# Designing a minibinder for a Marinomonas heme-binding protein

The target is a heme-binding protein from Marinomonas: MLNIINKKELTTRAALALCSMAIDHAEQLGINICIAVVTTSGQQLASASMNNAPLISQGVAYKKAITAASFGIPTKEWQSKLADRNNTLFALQSEPNFTFLGGGLPIEMEGVVVGAIGISGGSEQQDIDCATKAINSLS

The starting binder is: MKIEKKGADVAMEMLEMMDKGEGKTAEEIYDYVMEKYTMTELGREFIKEFKKIVEALIEEKKKQ

Modelled complex:
């Protein structure tokens, strides 16, 4: 029986760096995004909204981050995983913290999910590109 | 003994167990995966909610 646990989590400083790096890439693409970075327990460590980003992108970025943290896979992968399971996909759409829209990515270090990032404001692929560039610049 | 698994993979295994049927309830499927696997805190919370989805899907199949 264990009375305490050890877990690996993303630091707040890493979360802030992710936001900054995602913004850098969004500026290169000419888009305005919102970013959310969460732990595996759902604590939001950092967020940012670019000026003129769509207001709804704040909530969508968070939803993407929470989904990716919960499941440990990019949010877009749900589109293929549930392609032949429409009833399941329909039931999941009522969940307030689930999305299959791309732009949510888990952050893995040493083979372990330590958090997730969610990005919204561009096209689906642009949101994914910003998240991917941000994660890759942490190494 | 618990094996670490991503919440997505646990959810898909629950759906596969449901497809195989053989009289299993959503609770039996849930208890099995929660005993066998460890996940992140958010993953565990979602799998608890996912049990309700599996239950509804099982009940839908019984009406056919």
């Amino acid at each position: 029986m264990l009375n305490i646990i050890n877990k690996k989590e993303l630091t707040t400083r890493a979360a802030l760096a992710l936001c900054s790096m995602a913004i850098d890439h969004a500026e290169q693409l000419g888009i305005n995004i919102c970013i959310a970075v969460v732990t595996t327990s759902g604590q939001q460590l950092a967020s940012a909204s670019m000026n003129n980003a769509p207001l709804i992108s704040q909530g969508v970025a968070y939803k993407k981050a929470i989904t990716a943290a919960s499941f440990g896979i990019p949010t877009k992968e749900w589109q293929s995983k549930l392609a032949d399971r429409n009833n399941t996909l329909f039931a999941l759409q009522s969940e307030p913290n689930f999305t299959f829209l791309g732009g949510g990515l888990p952050i893995e270090m040493e083979g372990v999910v330590v958090g997730a990032i969610g990005i919204s404001g561009g096209s689906e692929q642009q949101d994914i590109d910003c998240a991917t560039k941000a994660i890759n610049s942490l190494s | 003994m618990k094996i670490e698994k991503k919440g997505a993979d646990v959810a898909m295994e629950m759906l596969e167990m449901m497809d195989k049927g053989e009289g299993k309830t959503a609770e039996e499927i849930y208890d099995y995966v929660m005993e066998k696997y460890t996940m992140t805190e958010l993953g565990r919370e979602f799998i608890k909610e996912f049990k309700k989805i599996v239950e509804a899907l099982i009940e839908e199949k019984k009406k056919q």

Nothing here is measured in a lab: every structure and outcome is a computed prediction.

1. The first substitution is L42H. In helix 3 of the starting design, our initial template, Leu42 lies against the target's Thr40, Ser41, Gly42, Ala69 and Ser70, and forms a backbone hydrogen bond with that threonine. Predicted affinity after L42H stands far below the template's. The model cannot place the variant reliably, perhaps because a rigid, polar ring fits poorly among these small residues.

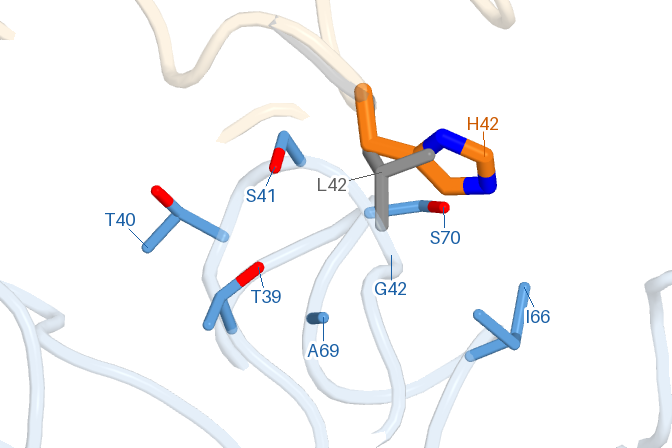
L42H, with the old side chain gray, the new one orange and target residues blue, including Thr40, Ala69 and Ser70. In every panel, a dashed line is a polar contact in that particular model; only those that persist from model to model count as bonds in the text.

2. I53G removes a helix 3 side chain that rests on the target's Ala91 and Leu92. Due to I53G, the modelled interaction is severely undermined. No dependable complex emerges. Glycine gives up the hydrophobic contact and tends to loosen helices, and either could be responsible.

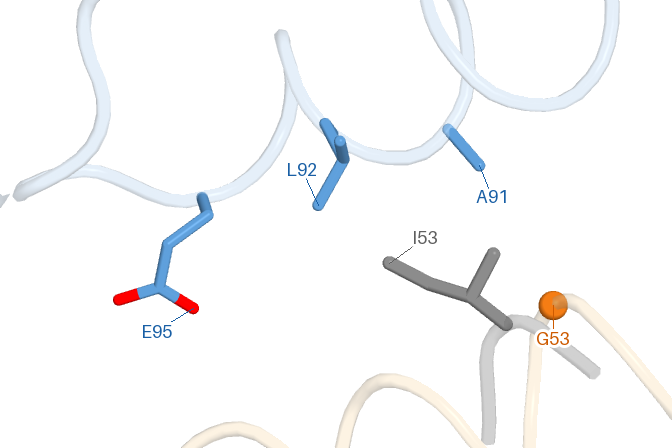
I53G beside the target's Ala91, Leu92 and Glu95.

3. E4V changes a binder loop residue that has no lasting contact with the target. If E4V goes ahead, the template is expected to be roughly matched as a binder. Valine finds no regular partner either, which likely explains the indifference.

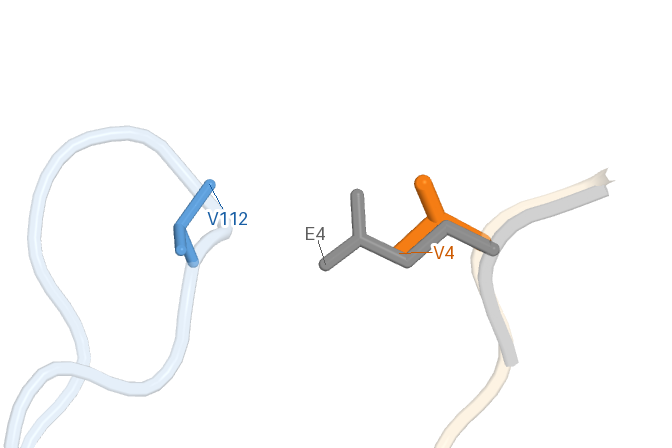
E4V with the target's Val112.

4. K6Y replaces a loop lysine that touches the target's Gly72, hydrogen-bonds to its backbone and forms a salt bridge with Glu108. The predicted binding verdict for K6Y: worsened. Tyrosine touches Gly72 and Val113 and hydrogen-bonds to Glu108. Elsewhere, the binder's Glu41 pairs with the target's Lys7, and its Phe46 reaches Phe98. These gains apparently cannot replace lysine's charge pairing and its bond to the backbone.

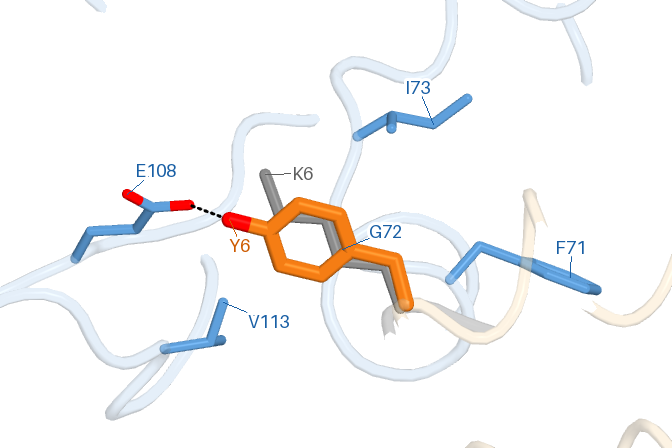
K6Y near the target's Gly72, Glu108 and Val113.

5. E41Q removes the charge from a helix 3 residue that leans on the target's Ser41. As far as predicted binding goes, E41Q is neutral. Glutamine keeps the same contact, suggesting that the charge contributes little.

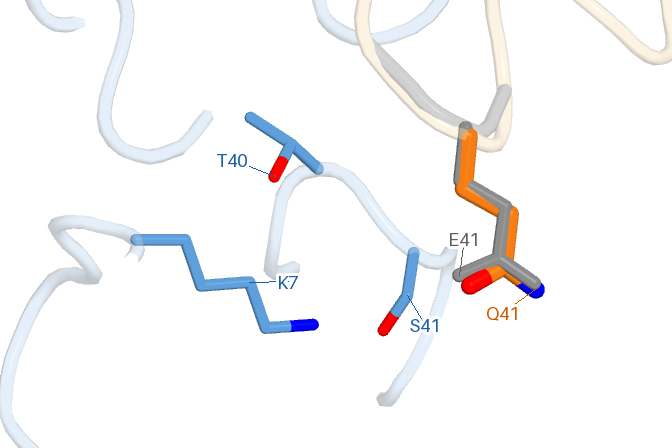
E41Q with the target's Lys7, Thr40 and Ser41.

6. E41H puts a ring in place of the same glutamate beside the target's Ser41. Given E41H, the model expects essentially unaltered binding. Histidine also touches Ser41, so this contact seems undemanding about shape.

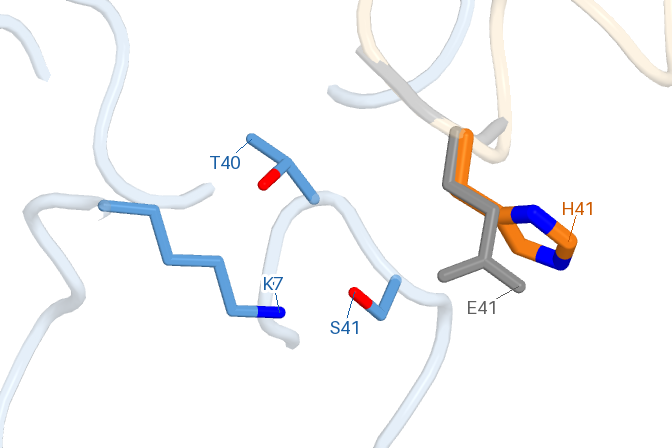
E41H alongside the target's Lys7, Thr40 and Ser41.

7. E49V replaces a helix 3 glutamate that sits close to another negative charge, the target's Glu95. Predicted affinity after E49V stands above the template's. Valine settles against Glu95, probably relieving the repulsion while adding a compact nonpolar contact. The binder's Phe50 also reaches the target's Phe71, while Phe50 and Leu57 both lose touch with Thr88. This variant becomes the template.

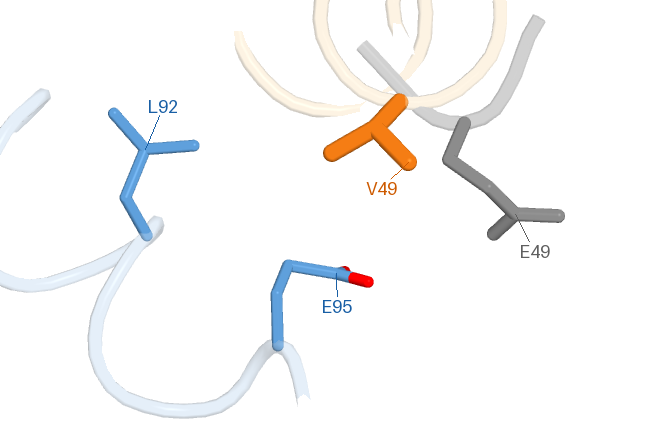
E49V next to the target's Leu92 and Glu95.

8. L42Y returns to the leucine nestled among the target's Thr40, Ser41, Gly42, Ala69 and Ser70. The substitution greatly undermines the computed interaction. As with histidine, the model finds no convincing arrangement. The site plausibly suits a flexible aliphatic side chain better than a ring with a polar group.

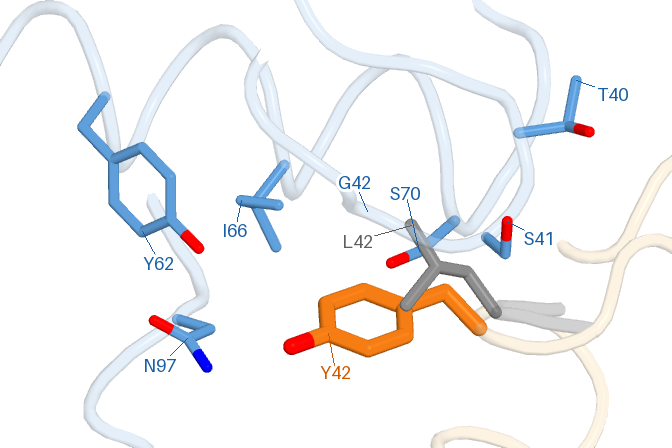
L42Y among target residues including Thr40, Tyr62, Ile66 and Ser70.

9. E41R reverses the charge of the binder residue touching the target's Ser41. With E41R, the variant is predicted to bind about as well as the template. Arginine preserves the contact, and neither charge appears to be preferred.

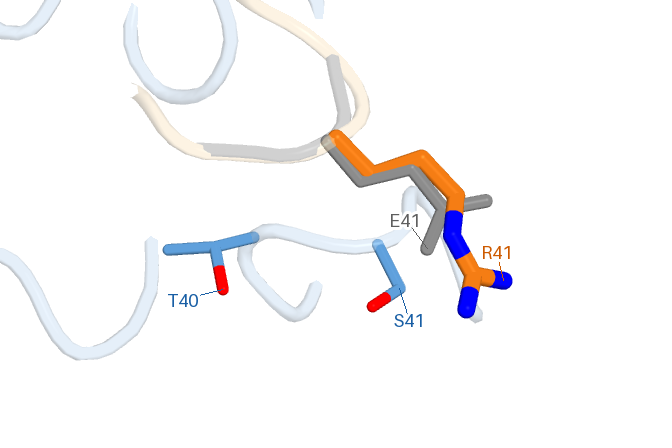
E41R with the target's Thr40 and Ser41.

10. K6M swaps the lysine that bonds to the target's Gly72 backbone and Glu108 for an uncharged chain of similar length. The model's verdict on binding: worsened. Methionine lies against Gly72 and Ile73 but makes neither polar interaction. Taken with the tyrosine result, this suggests that lysine's charged tip is what matters.

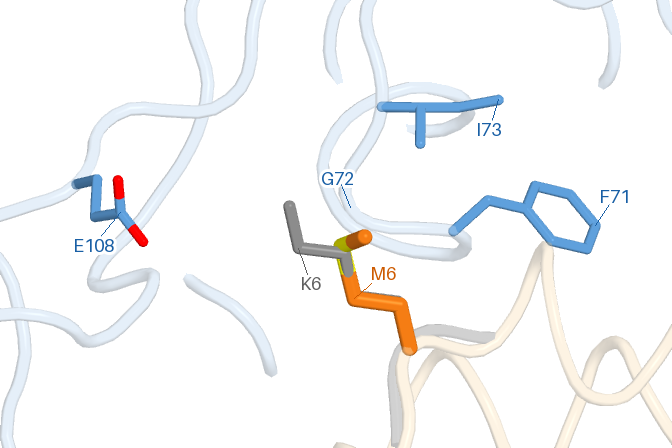
K6M near the target's Gly72, Ile73 and Glu108.

11. V49F enlarges the binder side chain resting on the target's Glu95. For predicted binding, V49F is detrimental. Phenylalanine still touches Glu95, but the binder's Phe46 loses the target's Asn97, and Phe50 trades Phe71 for Thr88. The larger ring may displace its neighbors, so being nonpolar seems not to be enough here.

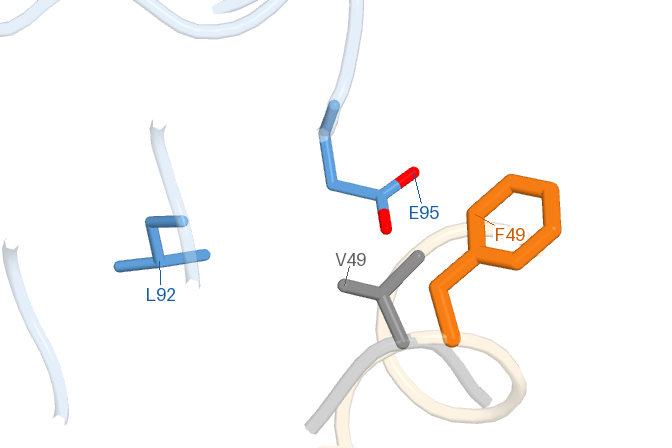
V49F beside the target's Leu92 and Glu95.

12. E16D shortens a helix 1 glutamate that only grazes the target's Arg85. Given E16D, the model expects much the same binding. Aspartate forms a salt bridge with Arg85, yet brings no clear benefit. Perhaps that arginine is already well served by the binder's Asp19, and Glu16 stays.

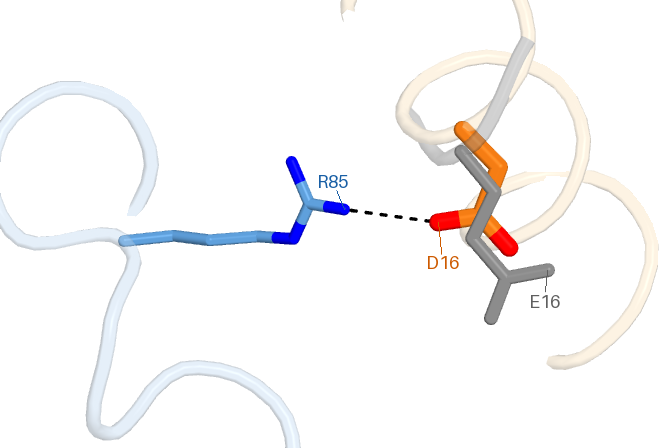
E16D with the target's Arg85.

13. F50L trims a helix 3 ring that contacts the target's Phe71 and Leu92. Predicted affinity after F50L is about level with the template's. Leucine makes no consistent contact with the target, so the contacts do not explain why the change costs so little. The template keeps Phe50.

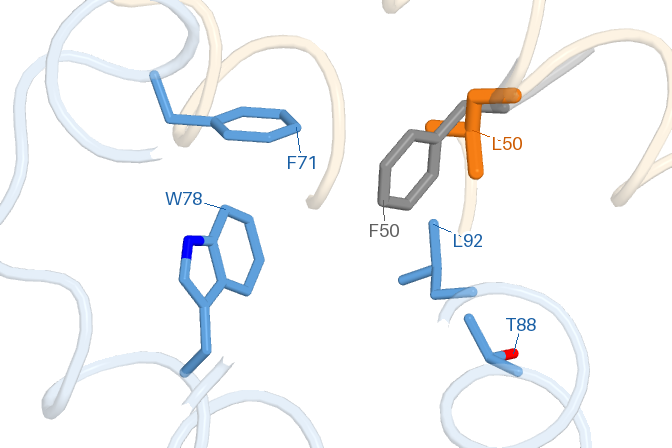
F50L with the target's Phe71, Trp78, Thr88 and Leu92.

14. T40N alters the binder's Thr40, a loop residue just before helix 3 that happens to touch the target's own Thr40. Due to T40N, the modelled interaction is reinforced. Asparagine retains that contact and adds a hydrogen bond to the backbone of the target's Ala69. Its amide probably reaches a partner that threonine's shorter side chain cannot. The template now carries T40N+E49V.

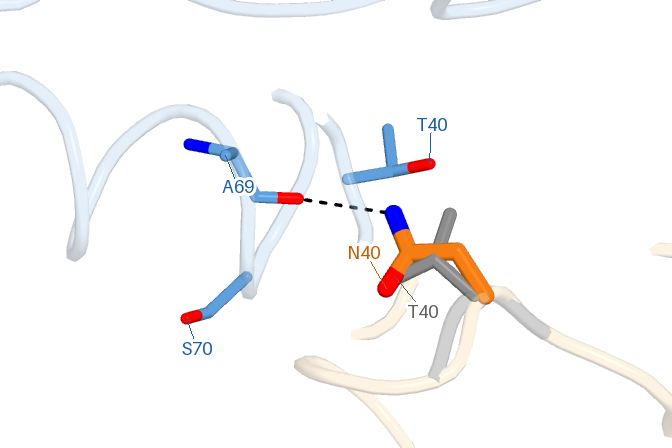
T40N near the target's Thr40, Ala69 and Ser70.

15. E41P puts proline in place of the glutamate against the target's Ser41. If E41P goes ahead, the model expects it to roughly match the template. The Ser41 contact survives. Proline is often tolerated at the start of a helix, which may be why it does no evident harm.

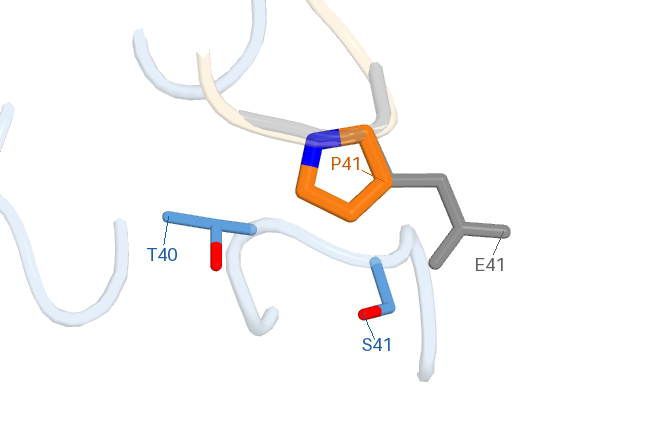
E41P with the target's Thr40 and Ser41.

16. F46M replaces a helix 3 ring that now sits against the target's Ser70, Phe71, Asn97 and Phe98. The predicted binding verdict for F46M: improved. Methionine keeps Ser70, Phe71 and Phe98 and exchanges Asn97 for Glu95, while the binder's Gly7 loses a backbone hydrogen bond to Phe71. A flexible, sulfur-containing chain may fit the target's aromatic rings more comfortably, though the contacts alone do not establish this. F46M joins the template.

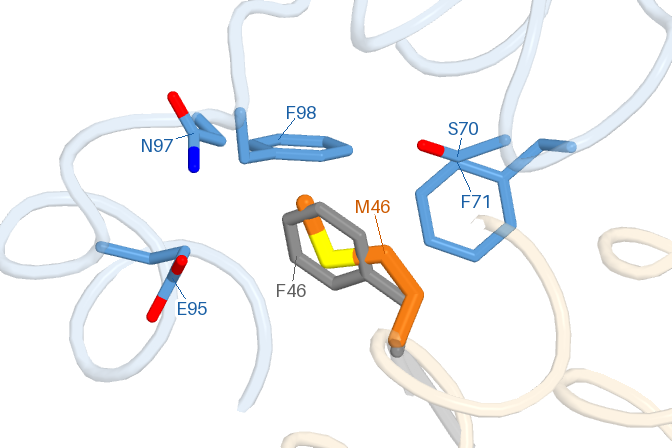
F46M among the target's Ser70, Phe71, Glu95, Asn97 and Phe98.

17. E41P is tried again, now with Met46 present and Glu41 still touching the target's Ser41. As far as computed binding goes, E41P is neutral. Proline again maintains the contact, consistent with a position that asks little of its side chain. Glu41 stays.

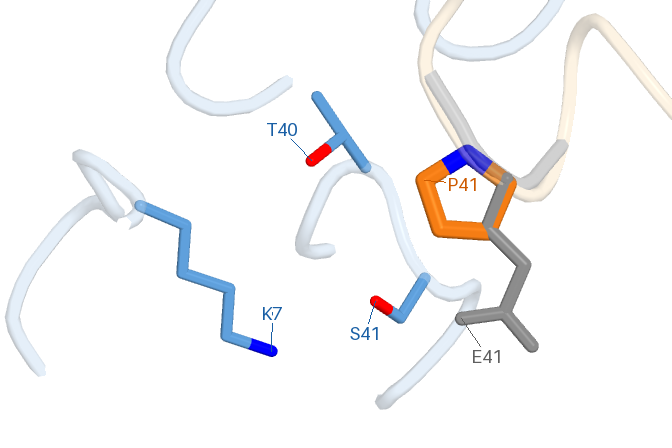
E41P beside the target's Lys7, Thr40 and Ser41.

The best design overall is T40N+F46M+E49V. It has a confidently modelled interface and is predicted to bind far better than the starting design.

Its sequence is: MKIEKKGADVAMEMLEMMDKGEGKTAEEIYDYVMEKYTMNELGREMIKVFKKIVEALIEEKKKQ

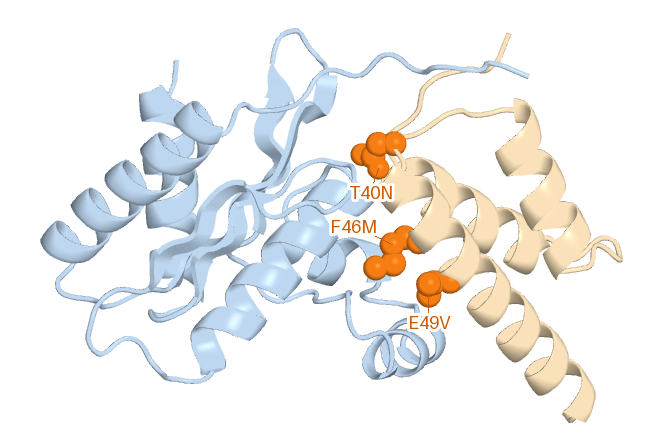
The final complex, with the target pale blue, the binder pale orange and the side chains that differ from the start as orange spheres.

So what does this target want? The predictions favor a largely nonpolar face on the binder's helix 3. That means leucine at position 42 against the target's small residues around Ser41 and Ala69, isoleucine at 53 over Thr88, Ala91 and Leu92, and methionine at 46 against Phe71 and Phe98. Position 49 does best with a compact, uncharged valine facing the target's Glu95.

They also favor polar anchors in the binder's loops: Lys6 for the target's Glu108 and Gly72 backbone, and Asn40 for its Ala69 backbone. The binder's Ala8, Met12, Leu15, Asp19 and Leu57 contribute contacts too, but were never varied, so their preferences remain unknown.

The modelled outcomes argue against histidine or tyrosine at binder position 42, glycine at 53, glutamate or phenylalanine at 49, and uncharged replacements for Lys6. Position 41 accepts every residue tried, and positions 4, 16 and 50 each tolerate their one substitution. An added contact, even a salt bridge, does not by itself mean better predicted binding.